User: The target is a DUF4391 domain-containing protein: MTDLLYRWPTAAEFARRIPKDKFYGRGRDRAAVKEKFVAEVDRITWAYKLAEVTVNLPDSDAVPEVQVFEVVAKEDDISDQVLRAMDTAVLSPIIFEVMRDHGDRREVRMVAAHKKLGSGAPTLSGYFSTGWMPSEAERSPLPAAVSLEALYEALLEPLTRVTVRAEDSVAEVSDRLNQVGKLEREVAALERKIRTEKQFNRKVELRRNLKIKQQELESQR

The starting nanobody, numbered sequentially, is: EVQLLESGGGEVQPGGSLRLSCAASGFTFSSSHMSWYRQAPGKQREWVSTILTKGKTFYAESVKGRFTISRDNAKNTLYLQMSSLRAEDTAVYYCAKLLGALGPIPDSEFIYWGQGTLVTVKP

Folding the sequences together gives this model.
Amino acid sequence: MTDLLYRWPTAAEFARRIPKDKFYGRGRDRAAVKEKFVAEVDRITWAYKLAEVTVNLPDSDAVPEVQVFEVVAKEDDISDQVLRAMDTAVLSPIIFEVMRDHGDRREVRMVAAHKKLGSGAPTLSGYFSTGWMPSEAERSPLPAAVSLEALYEALLEPLTRVTVRAEDSVAEVSDRLNQVGKLEREVAALERKIRTEKQFNRKVELRRNLKIKQQELESQR
Amino acid sequence: EVQLLESGGGEVQPGGSLRLSCAASGFTFSSSHMSWYRQAPGKQREWVSTILTKGKTFYAESVKGRFTISRDNAKNTLYLQMSSLRAEDTAVYYCAKLLGALGPIPDSEFIYWGQGTLVTVKP
């Protein structure tokens, strides 16, 4: 697991608090979402806005801005459901820094889902995260990039562990992440079946299928 | 000073259409993400639609397919074309300049608001 925090540019600092209730939504799910935010979230801050004017990189419809949200947990962590509620409400990609007080120290983890914007709700991957680090851990400079779209993909690459090619679009990376996720679930399902299968001939067939899927998974990385 | 002036509201029958306009001044319109919000009596202000600087559009599910947001950067004007209007669309409609591409978050701290224009859909 790559432990990594970025040194966000001072020019991109925004540092504005967002009230939790802005993310609860409307309709029948509001109460359930509110319950999760109330239980888990102490504070949300829009810490950085990576935009053409703040980082001097051309934006695009795919990545009009990249937001950095600081989310302080009330207790041990923030669930993916809460992060997804925020990602669904925001029209640009978000990188979260989740913070907690654990014992007598403050810890942070960086977490993001890969986001592809559509005309409706965005397409989100699963969440990829670092481990927990001391809040004062040394931060890495941002990767070099020629555009916000390229920067976004470069920022997430260490988290997703999927190699991003120079010419890859957000849509192409999204498709590859979906394919990898599907293959990983299929491999796990085959592994479970092998553990419980008693018939020798059936077990041999399952192992053959597992090897094919593992090779396919490796080819996507 | 940011100024946003909405117009085009009024009374309309169910199923009818209206076009709202918002004249903008005091900022570089072509470089700003713009939105429409609305507030029905006794309810919280809610997001309706956003248009980004390069023209990409987003809509709340409740208005998708019925409303069209557009902008004319030469005239510094934001538009909302509303069709197939329903009673639940009755509200004061607000033009909004966004501080960033956050979109549907209804928070006055990140948004510059106009004065609003009333749309009433008759029962």
């Amino acid at each position: 697991m790559t432990d990594l925090l970025y040194r966000w540019p001072t020019a991109a600092e925004f540092a504005r608090r967002i009230p939790k209730d802005k993310f609860y939504g409307r309709g029948r799910d509001r109460a359930a979402v509110k319950e999760k935010f109330v239980a888990e979230v102490d504070r949300i801050t829009w810490a950085y806005k990576l935009a053409e004017v703040t980082v001097n990189l051309p934006d695009s419809d795919a990545v009009p801005e990249v937001q950095v949200f600081e989310v302080v947990a009330k207790e041990d962590d923030i669930s993916d459901q809460v992060l997804r509620a925020m990602d669904t409400a925001v029209l640009s990609p978000i990188i979260f820094e989740v913070m907690r007080d654990h014992g007598d120290r403050r810890e942070v983890r960086m977490v993001a889902a890969h986001k592809k914007l559509g005309s409706g709700a965005p397409t989100l991957s699963g969440y990829f995260s670092t481990g927990w680090m001391p809040s004062e851990a040394e931060r890495s400079p941002l990767p070099a990039a020629v555009s916000l779209e390229a920067l976004y993909e470069a920022l997430l690459e260490p988290l997703t562990r999927v190699t991003v090619r120079a010419e890859d679009s957000v849509a192409e990376v999204s498709d590859r992440l979906n394919q990898v996720g599907k293959l990983e679930r299929e491999v796990a399902a085959l592994e479970r079946k092998i553990r419980t299968e008693k018939q020798f001939n059936r077990k041999v067939e399952l192992r053959r299928n597992l090897k094919i899927k593992q090779q396919e998974l490796e080819s996507q990385r | 000073e940011v100024q946003l002036l909405e117009s085009g509201g009024g009374e309309v029958q169910p199923g009818g259409s209206l076009r709202l306009s918002c004249a903008a001044s005091g900022f570089t319109f072509s470089s700003s993400h713009m939105s429409w919000y609305r507030q029905a009596p006794g309810k919280q202000r809610e997001w309706v639609s956003t248009i980004l600087t390069k023209g990409k559009t987003f809509y709340a599910e409740s208005v998708k397919g019925r409303f069209t947001i557009s902008r004319d950067n030469a005239k510094n004007t934001l538009y909302l074309q509303m069709s197939s209007l329903r009673a639940e669309d009755t509200a004061v409609y607000y033009c909004a300049k966004l501080l960033g591409a956050l979109g549907p978050i209804p928070d006055s701290e990140f948004i510059y608001w106009g004065q609003g224009t009333l749309v009433t859909v008759k029962p």

All structures and binding outcomes here are computational predictions, not measurements.

What do F58V and D107I do in the binder?

Model: This mutant is a better predicted binder and becomes the current lead. In CDR2, V58 keeps phenylalanine's contact with target L91 and adds S119 and G120, perhaps fitting better beside that loop. In CDR3, I107 touches target K22, as aspartate does. Neither substitution can take sole credit.

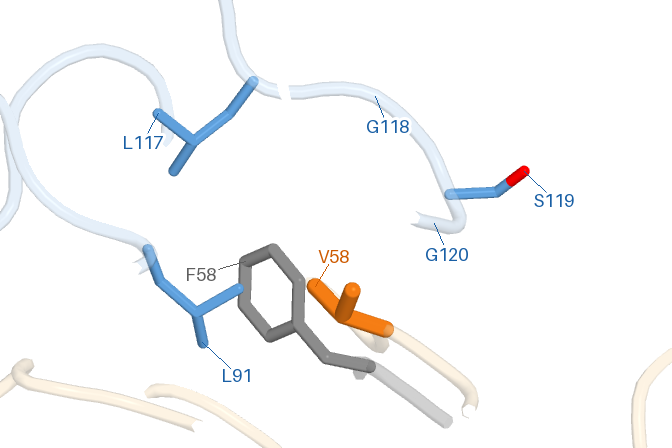
F58V near target L91, S119 and G120, with the old side chain gray, the new orange and target residues blue. Each close-up shows one of several predicted models, with close polar atoms joined by dashes; a bond that most other predictions lack is treated as absent in the text.

User: What about V58Y?

Model: It makes a poorer predicted binder. Tyrosine retains target L91 but loses S119 and G120, suggesting that an aromatic ring is too bulky here.

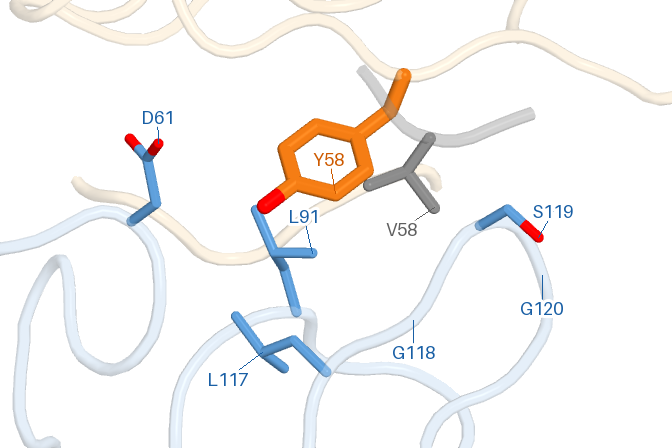
V58Y beside target L91, S119 and G120.

User: And P104M?

Model: The result is a better predicted binder, now the current lead. In CDR3, proline touches only target A89, whereas methionine also reaches V90 and L91. Its longer, flexible side chain probably covers this hydrophobic stretch more fully.

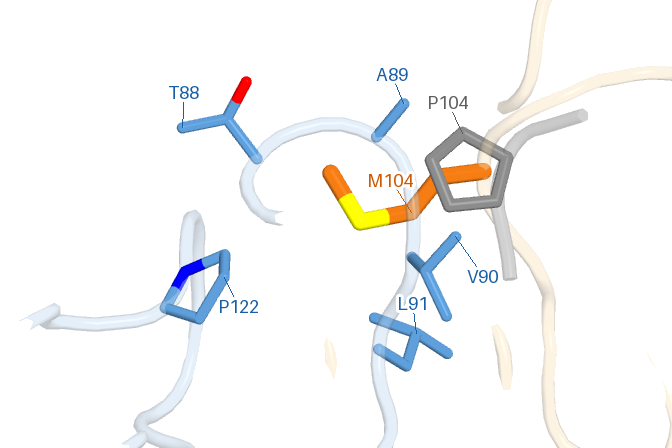
P104M near target A89, V90 and L91.

User: How do Y59R and G100H fare?

Model: Together they give a poorer predicted binder. R59 keeps the backbone hydrogen bond to target S119 and adds a side-chain bond. H100 presses against target W46, which glycine only grazes, but binder L102 loses target F69. Replacing glycine may distort CDR3, though its effect is not isolated.

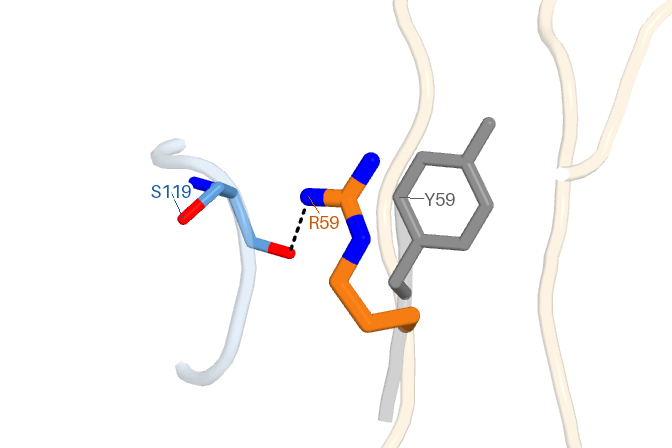
Y59R beside target S119.

User: What happens with F110E?

Model: This is a poorer predicted binder. The CDR3 phenylalanine lies against target R16, I18 and W46. Glutamate forms a salt bridge with R16 but gives up the other residues, and charge pairing apparently cannot replace that nonpolar coverage.

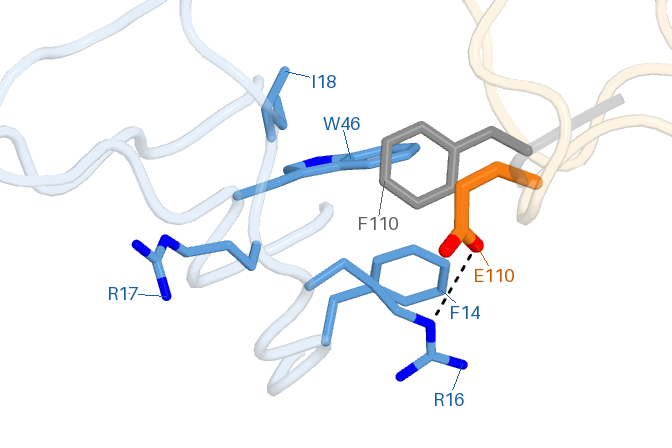
F110E near target R16, I18 and W46.

User: And A101N with F110W?

Model: The mutant is a far poorer predicted binder. N101 trades alanine's close fit against target P64 and E65 for a rearranged hydrogen-bond network that includes Q67 and L91, while binder L102 loses target Q67 and F69. W110 keeps phenylalanine's partners and adds target R17. Disruption around binder position 101 is plausible, but either substitution could be responsible.

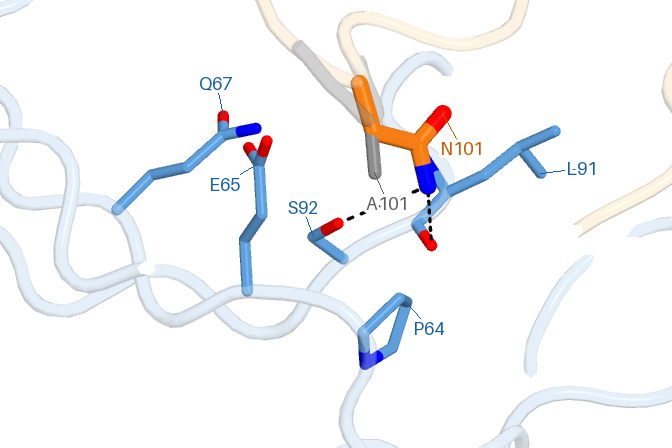
A101N among target P64, E65, Q67, L91 and S92.

User: What about K56N and L102Y?

Model: They yield a poorer predicted binder. N56 keeps target D61 but lacks lysine's reach to L117 and G118. Y102 retains target W46 and V90, losing Q67, F69 and the backbone bond to L91. Tyrosine may fit leucine's niche badly, although both changes remove contacts.

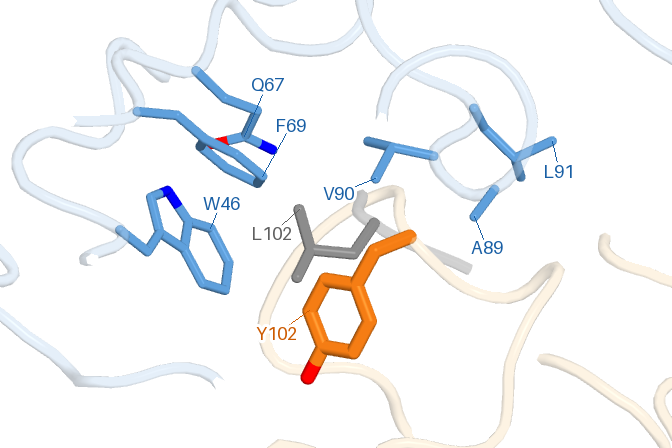
L102Y among target W46, Q67, F69 and V90.

User: How about T57S with F110D?

Model: That pair makes a poorer predicted binder. Serine, like threonine, only brushes target S119. D110 pairs with target R16 but loses I18 and W46, echoing glutamate and suggesting the same need for a hydrophobic side chain.

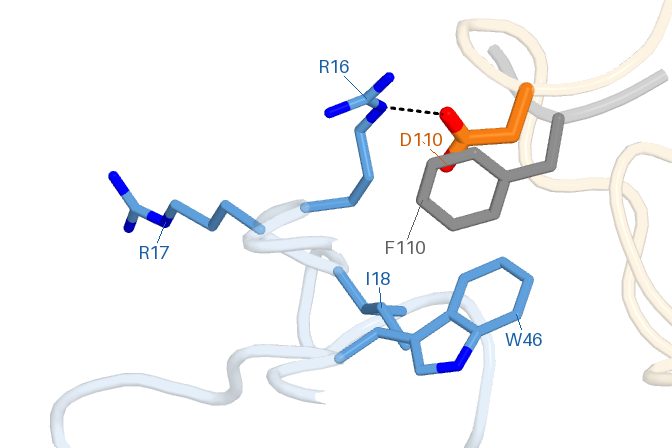
F110D near target R16, I18 and W46.

User: What does T57E do?

Model: It gives a comparable predicted binder, so the current lead stays. Either side chain merely skims target S119, which may explain the tolerance.

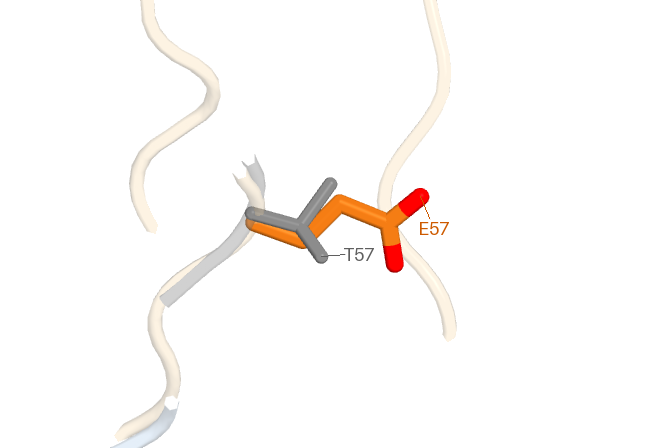
T57E, with no target residue close enough to draw.

User: And Y59D?

Model: The mutant is an essentially unchanged predicted binder and is not kept. Position 59 bonds to target S119 backbone to backbone, which aspartate can do just as tyrosine does.

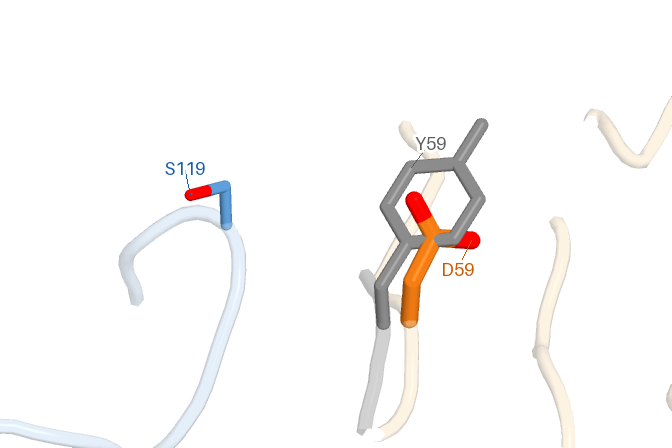
Y59D beside target S119.

User: What comes of M104P, I107D and I111V?

Model: A poorer predicted binder results. P104 loses methionine's contact with target V90, and binder L102 loses target F69. D107 adds a salt bridge to target K22, while position 111 makes no lasting contact either way. The decline fits the earlier advantage of methionine over proline.

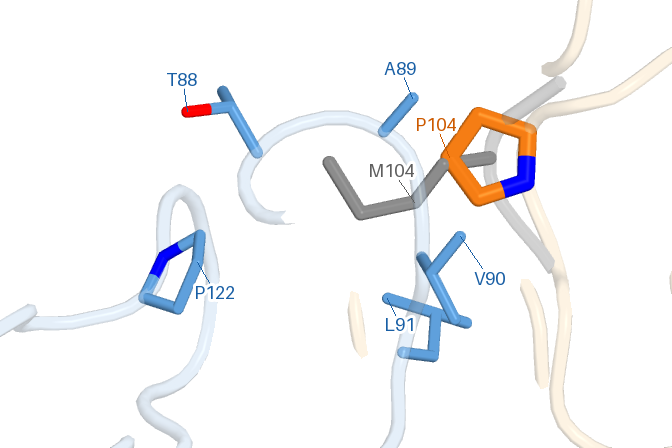
M104P near target A89, V90 and L91.

User: What about K54E, T57D and I105L?

Model: This mutant is a far poorer predicted binder, and it cannot be placed reliably on the target. In the current lead, K54 forms salt bridges with target E52 and D59, T57 grazes target S119, and I105 touches target F23 and A89. Reversing the charge at 54 could cause repulsion, but the new contacts are unknown and no substitution is isolated.

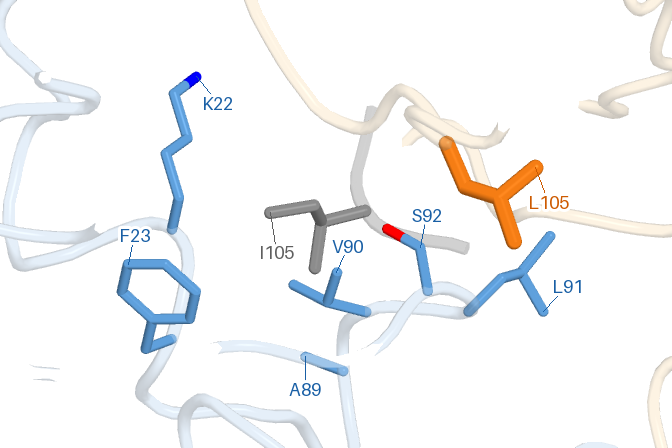
I105L near target F23 and A89, with the mutant laid onto the earlier design's pose.

User: And H33F with I107D?

Model: It is neither a better nor a poorer predicted binder, so the current lead stands. In CDR1, F33 rests against target P64 and E65, which histidine hardly reaches. D107 swaps nonpolar contact with target K22 for a salt bridge. Binder K54 loses target E52 and binder L102 loses target F69, so gains and losses may cancel.

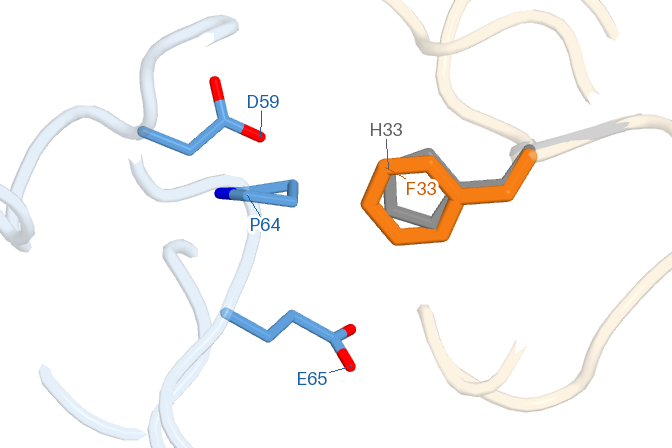
H33F near target D59, P64 and E65.

User: How do M104I, E109D and I111V fare?

Model: They produce a similar predicted binder and are not adopted. I104 holds target A89 and L91 but not V90, suggesting that this contact is dispensable. Position 109 still just brushes target R16, and 111 remains without a stable partner.

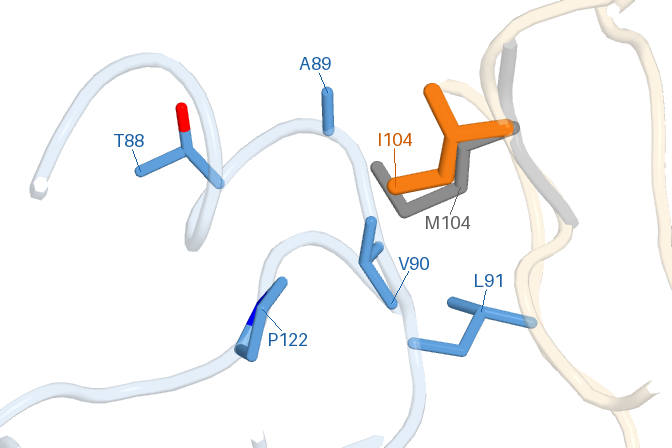
M104I near target A89, V90 and L91.

User: What about Y59W, L99I and G100Q?

Model: The combination is a far poorer predicted binder. W59 keeps its backbone bond to target S119, and Q100 engages target W46, K49 and E65 more closely than glycine. However, I99 loses leucine's contact with target F14 and backbone bond to K49, and binder L102 loses target Q67 and F69. Branching at 99 or bulk at 100 may unseat CDR3.

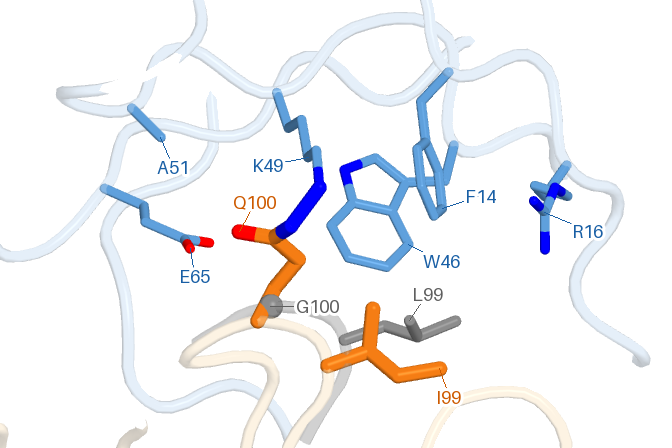
G100Q and L99I near target F14, W46, K49 and E65.

User: And V58Y, L98E and M104Y?

Model: These make a far poorer predicted binder. Y58 gains target D61 and L117 but again loses S119 and G120, while binder T50 and K56 shed contacts. Y104 keeps methionine's partners, and position 98 has no persistent contact before or after. V58Y is unfavorable alone, but the contacts do not clearly explain the larger drop.

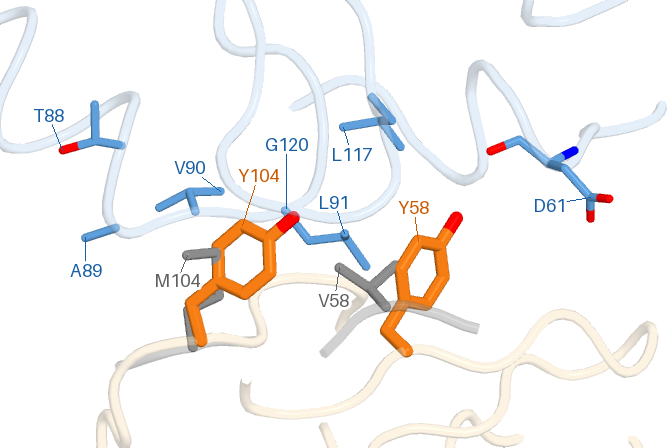
M104Y and V58Y near target D61, A89, L91 and L117.

User: What do T57E, A101L and M104I do?

Model: This mutant is a better predicted binder and becomes the current lead. L101 keeps alanine's contacts with target P64 and E65 and extends to L91 and S92, though its bond to the S92 backbone is lost. I104 touches target A89 and L91 but not V90, E57 remains peripheral, and binder I105 gains a backbone bond to target A89. Since T57E and M104I appear in neutral mutants, leucine's added nonpolar surface is the likeliest contributor, but it is never tested alone.

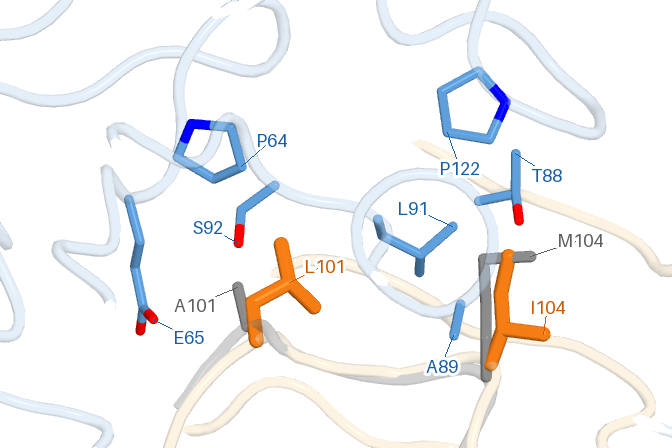
A101L and M104I near target P64, E65, A89, L91 and S92.

User: Which design is best overall?

Model: The current lead, carrying T57E, F58V, A101L, P104I and D107I, is a far better predicted binder than the start, with a confidently modelled interface: EVQLLESGGGEVQPGGSLRLSCAASGFTFSSSHMSWYRQAPGKQREWVSTILTKGKEVYAESVKGRFTISRDNAKNTLYLQMSSLRAEDTAVYYCAKLLGLLGIIPISEFIYWGQGTLVTVKP

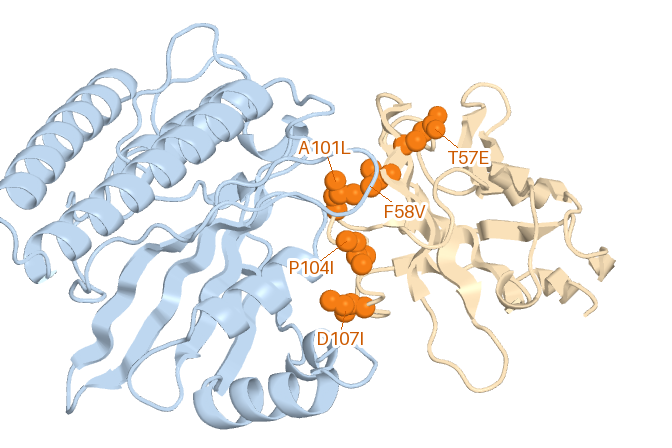
The final complex, with the target pale blue, the binder pale orange and side chains differing from the start as orange spheres.

User: What does this target want from a binder?

Model: The predictions favor a hydrophobic CDR3 with backbone hydrogen bonds to the target. Binder L101, L102 and isoleucine or methionine at 104 cover target A89 to S92, with L102 also reaching target W46, Q67 and F69. Binder I105 and I107 meet the helix bearing target K22, while binder F110 covers target F14, R16, I18 and W46.

In CDR2, they favor compact V58 beside the target's S119 loop, positive K54 facing target E52 and D59, and long K56 spanning target D61 and L117. Binder positions 57 and 59 tolerate glutamate and aspartate, respectively.

The clearest things to avoid are tyrosine at 58, proline at 104 and acids at 110. Evidence from combined substitutions also argues, less firmly, against replacing G100 and against K54E, A101N or L102Y.